# Side-chain replacements in a minibinder against a Chloroflexales DjlA-domain protein

A lone histidine, able both to pack with its ring and to form hydrogen bonds, marked the site studied on the co-chaperone DjlA N-terminal domain-containing protein from Chloroflexales. The binder was a three-helix protein of 64 residues.

Target sequence: MAKHPLVMALAKVIIAAAWADGELSLDEVNDLKRLLAELGQTGGQFALTADDWAELEIYLYSPVEAAERARLIADLRDLIITPGQQQLVLQAIERLLIADRVLTPVEREVAQEIQRALTQDSQSLLFQIGRAFRLALGIRAGGPNREDLLPEFMRNRIYYALQIRLGQHIDEFGLDRDELHVLTLAGGLLARVAYVDKQVTPAEHDRIVAILKEWWQLDDTQAALVAEVALDESAASLDFFRLTKAFADATTVERRQRFLDALFAVALADGELSGAESAEISRITAAINLPHDSFVAARLRLPRQPGKRL

Starting binder sequence: SRPKTYGENFNELFDRLYDIKEAGGTEEEAEAVAEEIASRRVGRERDLIRRLAELIILEYFRNR

Predicted starting complex, target first:
């Protein structure tokens, strides 16, 4: 249970409101993170923990639609016990969502929805009856609770992103859950090597697709989608520590050693191994708990011609 | 004339040691090149370059 349930529920409603038109730019996400950090500190006792931030980030990651927004609003309302708490929450919403902002019509409607839901006077008896009814039947307003996926979100952002895009169609890959994790983590590491110079060439992209097809027996569409998701997550500054730890935890030493060959293959896709790519592969090798011997062995396995620089 | 990056020193190390091996050079020549490259760095980076060089030399001059 979160140590600050009212603050966390409020933060989720603020994020949901920010998704009102279905879009949230990277700049807006960064602005929201700054505001949410201030909200946590204003709550009086704390910096938000890594677990608190993970709980908020899953809502920042993908759109919060109307059914889910209604659930988050209801959860926040259920945590408001006193009129004093009600006023503090309404003042926070006014300050963070409404004041000093030019709201689109959709954003304004969502802000009004939130304010109406939190200020209904008839909610004393009818609200408690409605709450008791929802609890007795196990009914939640809105769809599945994305927080049920929080462990996977924390472990493997790329797998989480693939699940969102495919839903049940992910079963068509013909891979069990553990192997889907290895696939997506591998995709992420390949993407990091391609993205090390902040530019991914068509040759690097095509090499990632080819590796995914060959190693996991994927068709063109499947491999291209995994590569796209992995490259998108690398552009969003995917957490290096989480990615490498998850890959090491999900693979044998022998498999990780063979995978170094795939990393070098991506780096050599345009015919030349840059210093930045070499350094990144060395860093990945250490982070996936392989000795330097493995890095040297993989580097020496690369095809060479006398005097030709790799 | 900027100093080579850490990764560029890795690439140079591998390339020059390979060239010495292919030219029929000696382990002592390889060690001298490795120390030249390592001396461009200090601390942990220098130690790593030395360690990589040891492993390459083992492969090229002890196991060939």
């Amino acid at each position: 249970m979160a140590k600050h349930p009212l603050v966390m529920a409020l933060a989720k409603v603020i994020i949901a409101a920010a998704w009102a038109d279905g879009e949230l730019s990277l700049d807006e996400v960064n602005d929201l993170k700054r505001l949410l950090a201030e909200l946590g500190q204003t709550g009086g006792q704390f910096a938000l923990t890594a677990d608190d931030w993970a709980e908020l980030e899953i809502y920042l990651y993908s759109p919060v639609e109307a059914a889910e927004r209604a659930r988050l609003i209801a959860d926040l309302r259920d945590l408001i016990i006193t009129p004093g708490q009600q006023q503090l929450v309404l003042q926070a919403i006014e300050r963070l969502l409404i004041a000093d902002r030019v709201l689109t019509p959709v954003e304004r409607e969502v802000a009004q929805e939130i304010q109406r839901a939190l200020t209904q006077d008839s909610q004393s008896l009818l609200f408690q009856i409605g709450r008791a009814f929802r609890l007795a039947l196990g009914i939640r307003a809105g769809g599945p609770n994305r927080e049920d996926l929080l462990p996977e979100f924390m472990r493997n952002r790329i797998y989480y992103a693939l699940q969102i895009r495919l839903g049940q169609h992910i079963d068509e890959f013909g891979l069990d859950r553990d192997e889907l994790h290895v696939l997506t983590l591998a995709g992420g590491l390949l993407a990091r090597v391609a993205y090390v110079d902040k530019q991914v060439t068509p040759a690097e992209h095509d090499r990632i697709v080819a590796i995914l097809k060959e190693w996991w027996q994927l068709d063109d569409t499947q491999a291209a989608l995994v590569a796209e998701v992995a490259l998108d997550e690398s552009a969003a500054s995917l957490d290096f520590f989480r990615l490498t730890k998850a890959f090491a935890d999900a693979t044998t030493v022998e498999r990780r050693q063979r995978f170094l060959d795939a990393l070098f293959a991506v780096a050599l896709a345009d015919g030349e191994l840059s210093g930045a790519e070499s350094a990144e592969i060395s860093r990945i090798t250490a982070a996936i708990n392989l000795p330097h011997d493995s890095f040297v062995a993989a580097r020496l396995r690369l095809p060479r011609q006398p005097g030709k620089r790799l | 004339s900027r100093p080579k990056t850490y990764g560029e020193n890795f690439n140079e190390l591998f390339d020059r040691l390979y060239d010495i091996k292919e030219a029929g050079g000696t382990e002592e020549e390889a060690e001298a090149v490795a120390e030249e490259i390592a001396s461009r760095r200090v601390g942990r980076e220098r130690d790593l370059i030395r360690r990589l060089a040891e492993l390459i030399i083992l492969e090229y001059f002890r196991n060939r």

The histidine, H292, lay in a mostly helical site spanning L273 to R309; all residues numbered above 64 belong to the target. Binder helices 1 and 3 faced this surface. Each round tested a variant against the template, meaning the best design up to that point. All structures and outcomes reported here came from a structural model and remain plausible but unverified predictions.

## Round 1: E8I

The replacement E8I removed a helix 1 glutamate that only grazed target G275. With isoleucine in place, the binder was predicted to underperform the template, which was retained. The variant could not be placed reliably on the target. A branched, nonpolar side chain may have been a poor match for a position beside polar target backbone.

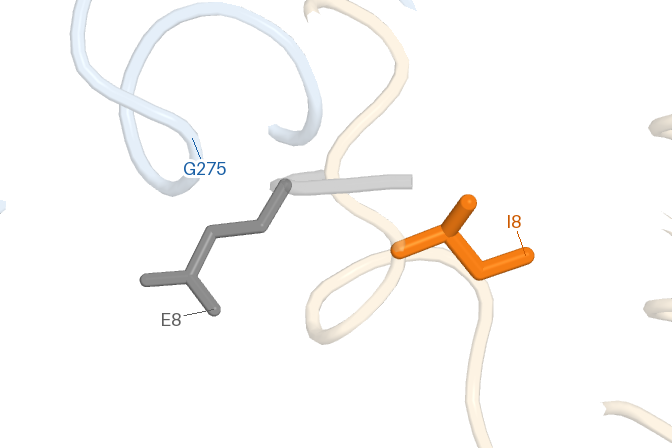
E8I laid onto the template's pose near target G275, with the old side chain in gray, the new one in orange and the target in blue. In every panel, a dashed line is a polar contact in that particular model; some don't hold up in repeat predictions, and the text doesn't count them.

## Round 2: D15N

D15N neutralized a helix 1 aspartate that formed salt bridges with target R299, R304 and R309 and also lay against R309. Its computed effect was to reduce binding sharply relative to the template. No dependable bound structure emerged. Asparagine has nearly the shape of aspartate, so the loss of negative charge beside the arginines was the likely cause.

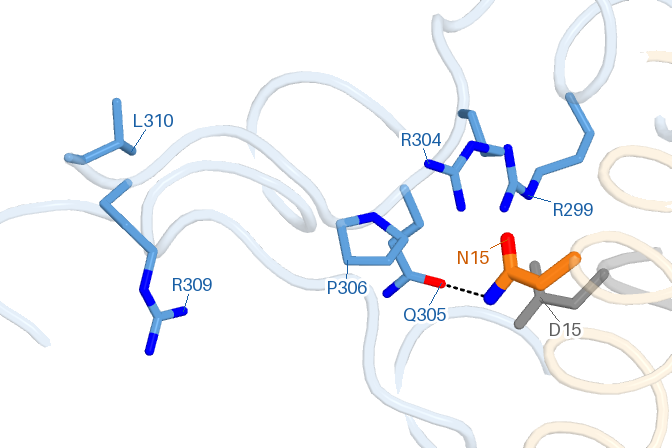
D15N with target R299, R304, R309 and neighboring residues.

## Round 3: G7H + Y18S

G7H + Y18S altered helix 1 at a glycine that lightly touched target G275, S278 and A279, and at a tyrosine that rested against R304. Predicted binding strength appeared far lower than for the template, and the variant's position on the target was uncertain. Histidine may have crowded a close approach, or serine may have been too short to reach R304; this round could not separate the two.

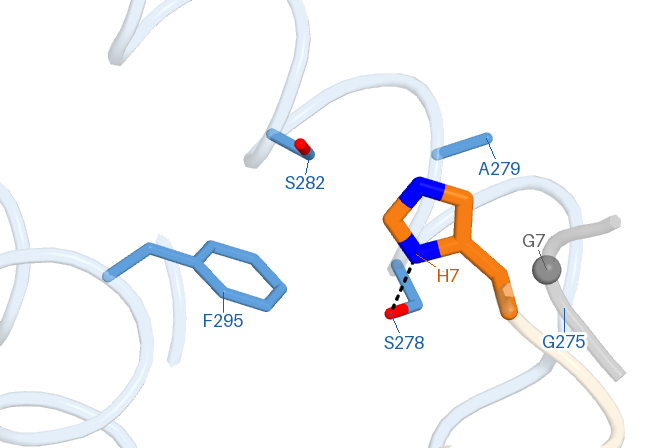
G7H with target G275, S278, A279, S282 and F295.

## Round 4: E8D

E8D shortened the glutamate that skimmed target G275 while preserving its charge. Introducing it gave tighter predicted binding, and the variant became the template. Binder D8 formed a hydrogen bond to the backbone of G275, while binder L52 lost its packing against V296. The shorter, less flexible side chain probably held its carboxylate where the backbone could donate a hydrogen bond, which the isoleucine side chain of round 1 could not have accepted.

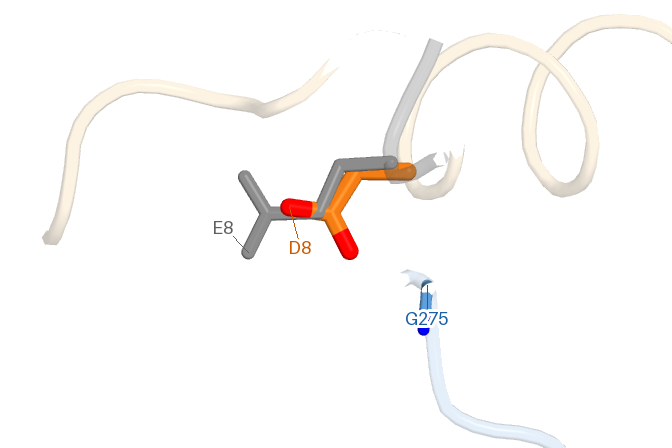
E8D beside target G275.

## Round 5: L48A + R51M

In helix 3, L48A + R51M replaced a leucine packed against target H292 and an arginine salt-bridged to D293. With both in place, the binder was predicted to fall far short of the template and had no well-defined placement. Alanine offers less packing surface and methionine cannot form a salt bridge, so either change, or both, could have been responsible.

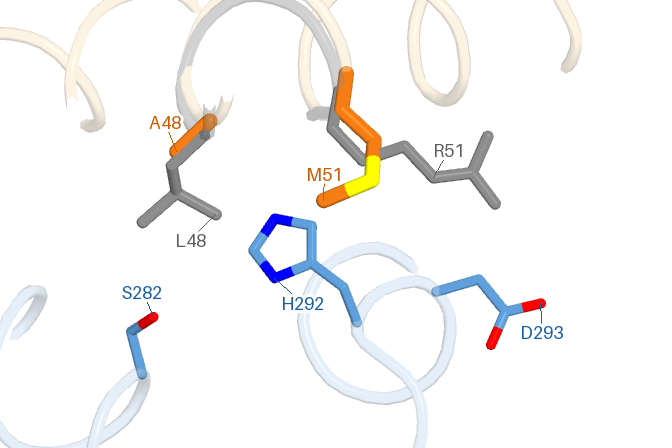
L48A + R51M with target S282, H292 and D293.

## Round 6: E12P + R51P

E12P + R51P put prolines at a helix 1 position with no persistent target contact and at the helix 3 partner of target D293. The pair greatly reduced modelled binding relative to the template, leaving the bound arrangement unresolved. Proline lacks the amide hydrogen used in helical hydrogen bonding, so either helix may have been distorted, in addition to the loss of the arginine's charge.

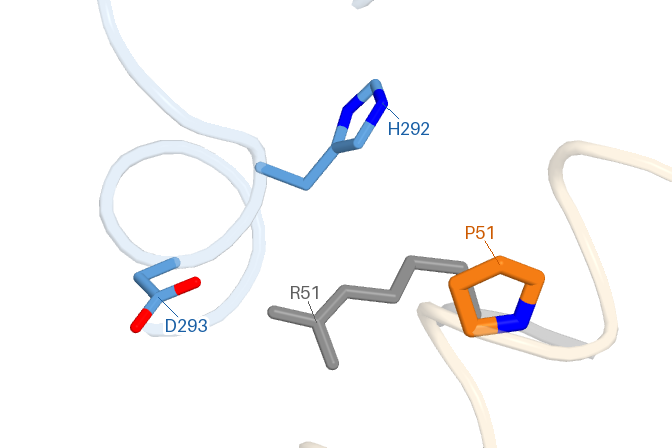
R51P superimposed on the template's pose, with target H292 and D293.

## Round 7: Y6W + D8E

Y6W + D8E enlarged a helix 1 tyrosine that lay against target A279 and returned the aspartate bonded to G275 to glutamate. Predicted binding strength was higher than for the template, and both replacements were carried forward.

Binder W6 covered S282 as well as A279, whereas E8 again only brushed G275. Elsewhere, binder F10 gained packing against R299, and F14 lost it against F295 and V296. Because this variant differed from the starting binder only by Y6W, its advantage over that design could be assigned to tryptophan, probably through the broader ring surface.

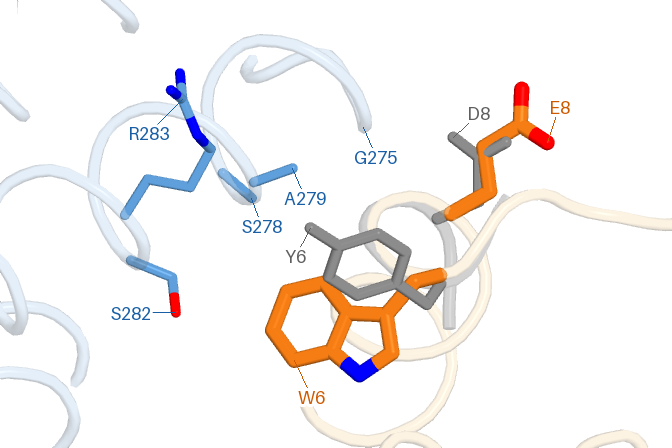
Y6W + D8E with target G275, S278, A279, S282 and R283.

## Round 8: Y18K

Y18K exchanged the helix 1 tyrosine resting on target R304 for lysine. With this replacement, the binder was expected to underperform the template by a wide margin. The model did not settle on a complex, but the chemistry suggested a reason: an aromatic ring can lie favorably against arginine, whereas lysine brings a repelling positive charge.

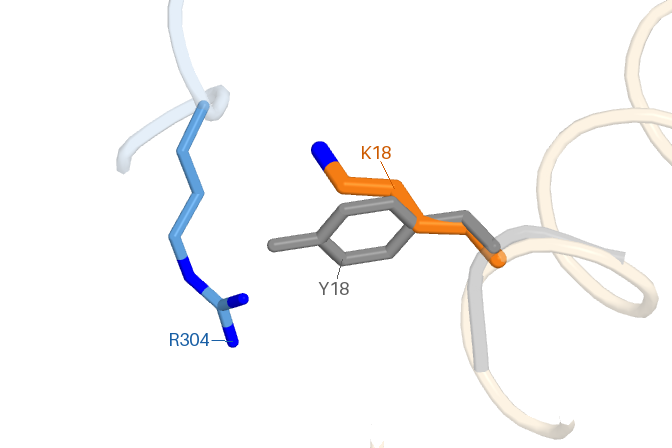
Y18K beside target R304.

## Round 9: F14L + L48G

F14L + L48G trimmed a helix 1 phenylalanine packed against target R299 and L300 and removed the helix 3 leucine side chain that met H292. The computed effect was a steep drop in binding from the template, with no trustworthy geometry. Both replacements took away nonpolar surface, and glycine may also have loosened helix 3, but their separate contributions remained unknown.

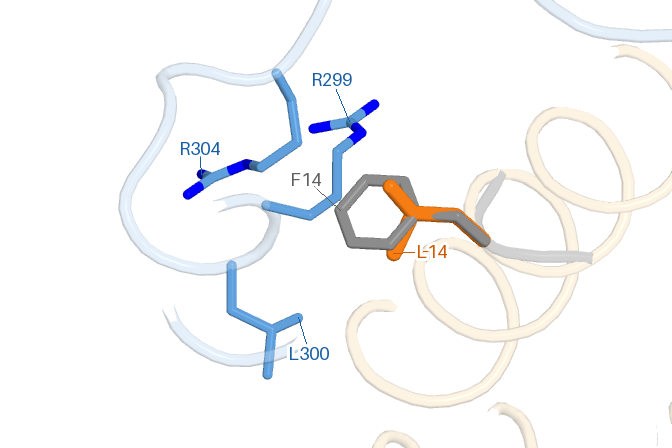
F14L laid onto the template's pose, with target R299, L300 and R304.

## Round 10: A38R

A38R replaced a helix 2 alanine that made no lasting contact with the target. Modelled binding appeared much weaker than for the template, and the variant could not be positioned with confidence. Interface contacts did not explain this result. The long, charged side chain may have disturbed the binder's own fold.

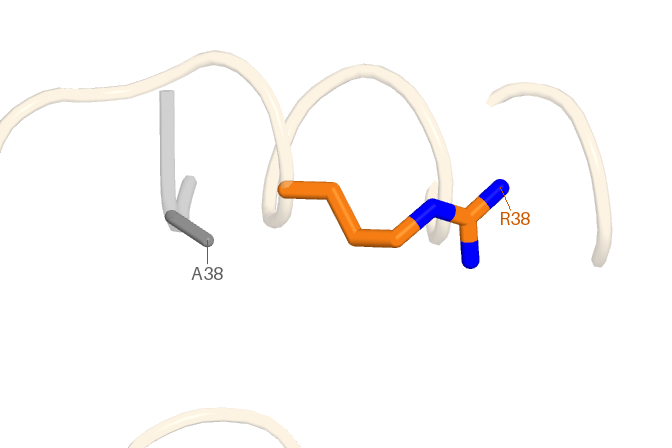
A38R overlaid on the template's pose, with no target residue near enough to be drawn.

## Round 11: W6F

W6F put a smaller aromatic ring in place of the tryptophan lying across target A279 and S282. Introducing it led to much looser predicted binding than the template's, with no reliable contacts to inspect. Since tyrosine had also fared worse than tryptophan, the position seemed to favor the larger indole ring over aromatic character alone.

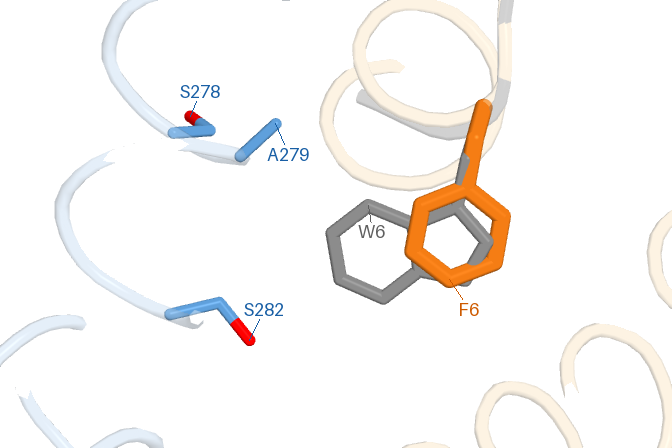
W6F superimposed on the template's pose, with target S278, A279 and S282.

## Round 12: R16Y

R16Y changed a helix 1 arginine that had no consistent target partner. With tyrosine there, the binder was predicted to perform far below the template, and its binding mode was unclear. The contacts offered no explanation, although an effect on interactions within the binder was possible.

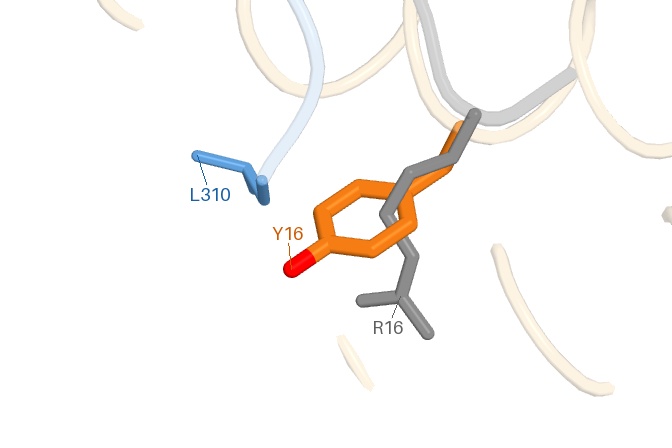
R16Y laid onto the template's pose near target L310.

## Round 13: D15W

D15W placed a bulky ring at helix 1 position 15, where the aspartate in the current template made only glancing contact with target R299. The replacement strongly reduced computed binding and yielded no credible complex. As with D15N, a negative charge had been removed near the target's arginines, suggesting that it mattered even without close salt bridges. Tryptophan's size may have added to the penalty.

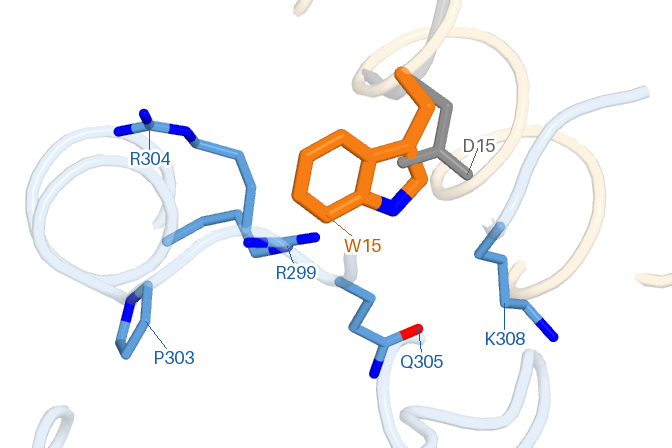
D15W overlaid on the template's pose, with target R299, P303, R304, Q305 and K308.

## Round 14: L52S

L52S substituted a small polar residue for a helix 3 leucine that by then packed against target H292 and F295. Predicted binding strength was far higher than for the template, and the variant took its place.

Binder S52 formed a hydrogen bond with H292. Binder W6 gained packing against H292 and F295, and R51 against H292, while L55 lost its contact with the histidine. Serine probably served two purposes, giving the histidine a polar partner and leaving room for the tryptophan to settle against the target.

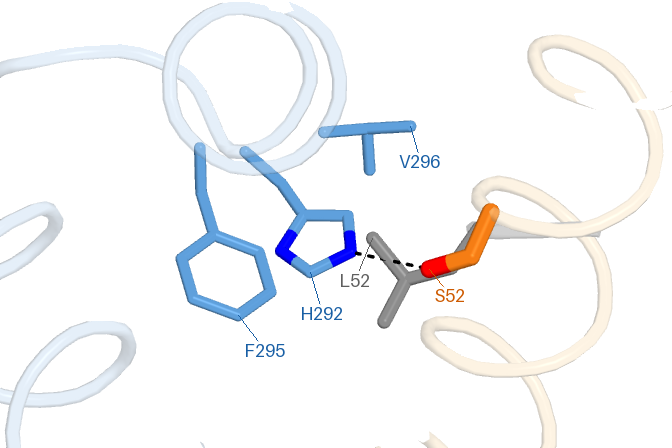
L52S with target H292, F295 and V296.

## Round 15: S52Y

S52Y replaced the serine bonded to target H292 with a much larger hydroxyl-bearing residue. Introducing it produced far looser predicted binding, and the template was kept.

Binder Y52 hydrogen-bonded to S282 and H292 and packed against H292, F295 and V296, and L55 regained H292. However, W6 lost its packing against H292 and F295. Tyrosine, like leucine, apparently occupied space better left to the tryptophan, and its own contacts did not compensate.

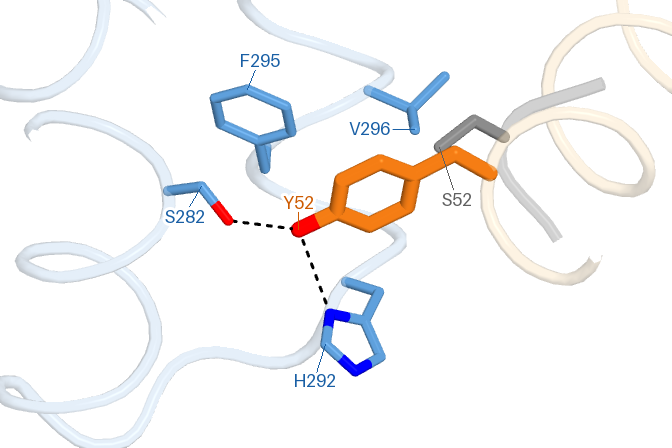
S52Y with target S282, H292, F295 and V296.

## Final design and target preferences

The best design carried Y6W + L52S and was predicted to bind far better than the starting binder.

Final binder sequence: SRPKTWGENFNELFDRLYDIKEAGGTEEEAEAVAEEIASRRVGRERDLIRRSAELIILEYFRNR

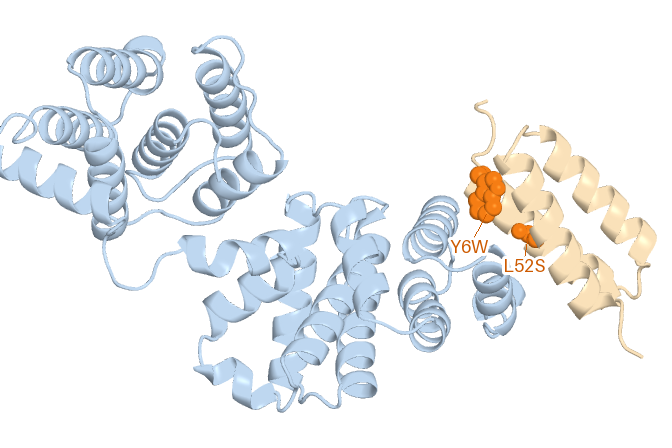
The whole final complex, with the target in pale blue, the binder in pale orange and the side chains introduced by Y6W + L52S as orange spheres.

The predictions favored tryptophan at binder position 6, spread across target A279, S282, H292 and F295, together with a small hydrogen-bonding residue at position 52 facing H292. Near the target's arginines, they favored a negative charge at position 15, although it formed no salt bridge in the final model, and tyrosine at position 18 against R304. Aspartate was preferred at position 8 in the starting background but was never tested alongside W6.

The final model also placed the aromatic binder F14 against R299, L300 and R304, the nonpolar L48 against H292, and the positive R51 in a salt bridge with D293. These positions, like G7, were changed only in pairs, so their individual requirements were less certain. Binder residues that were never varied completed the interface: N11 hydrogen-bonded to S278 and the backbone of L273 and S274, F10 met F295 and R299, L55 met D293 and V296, and E59 and Y60 lay against L300.

The predictions disfavored bulk at binder position 52, smaller rings at 6, isoleucine at 8, neutral residues at 15, lysine at 18 and the paired helical prolines. They also favored keeping R16 and A38, where replacements were costly even though neither residue steadily touched the target.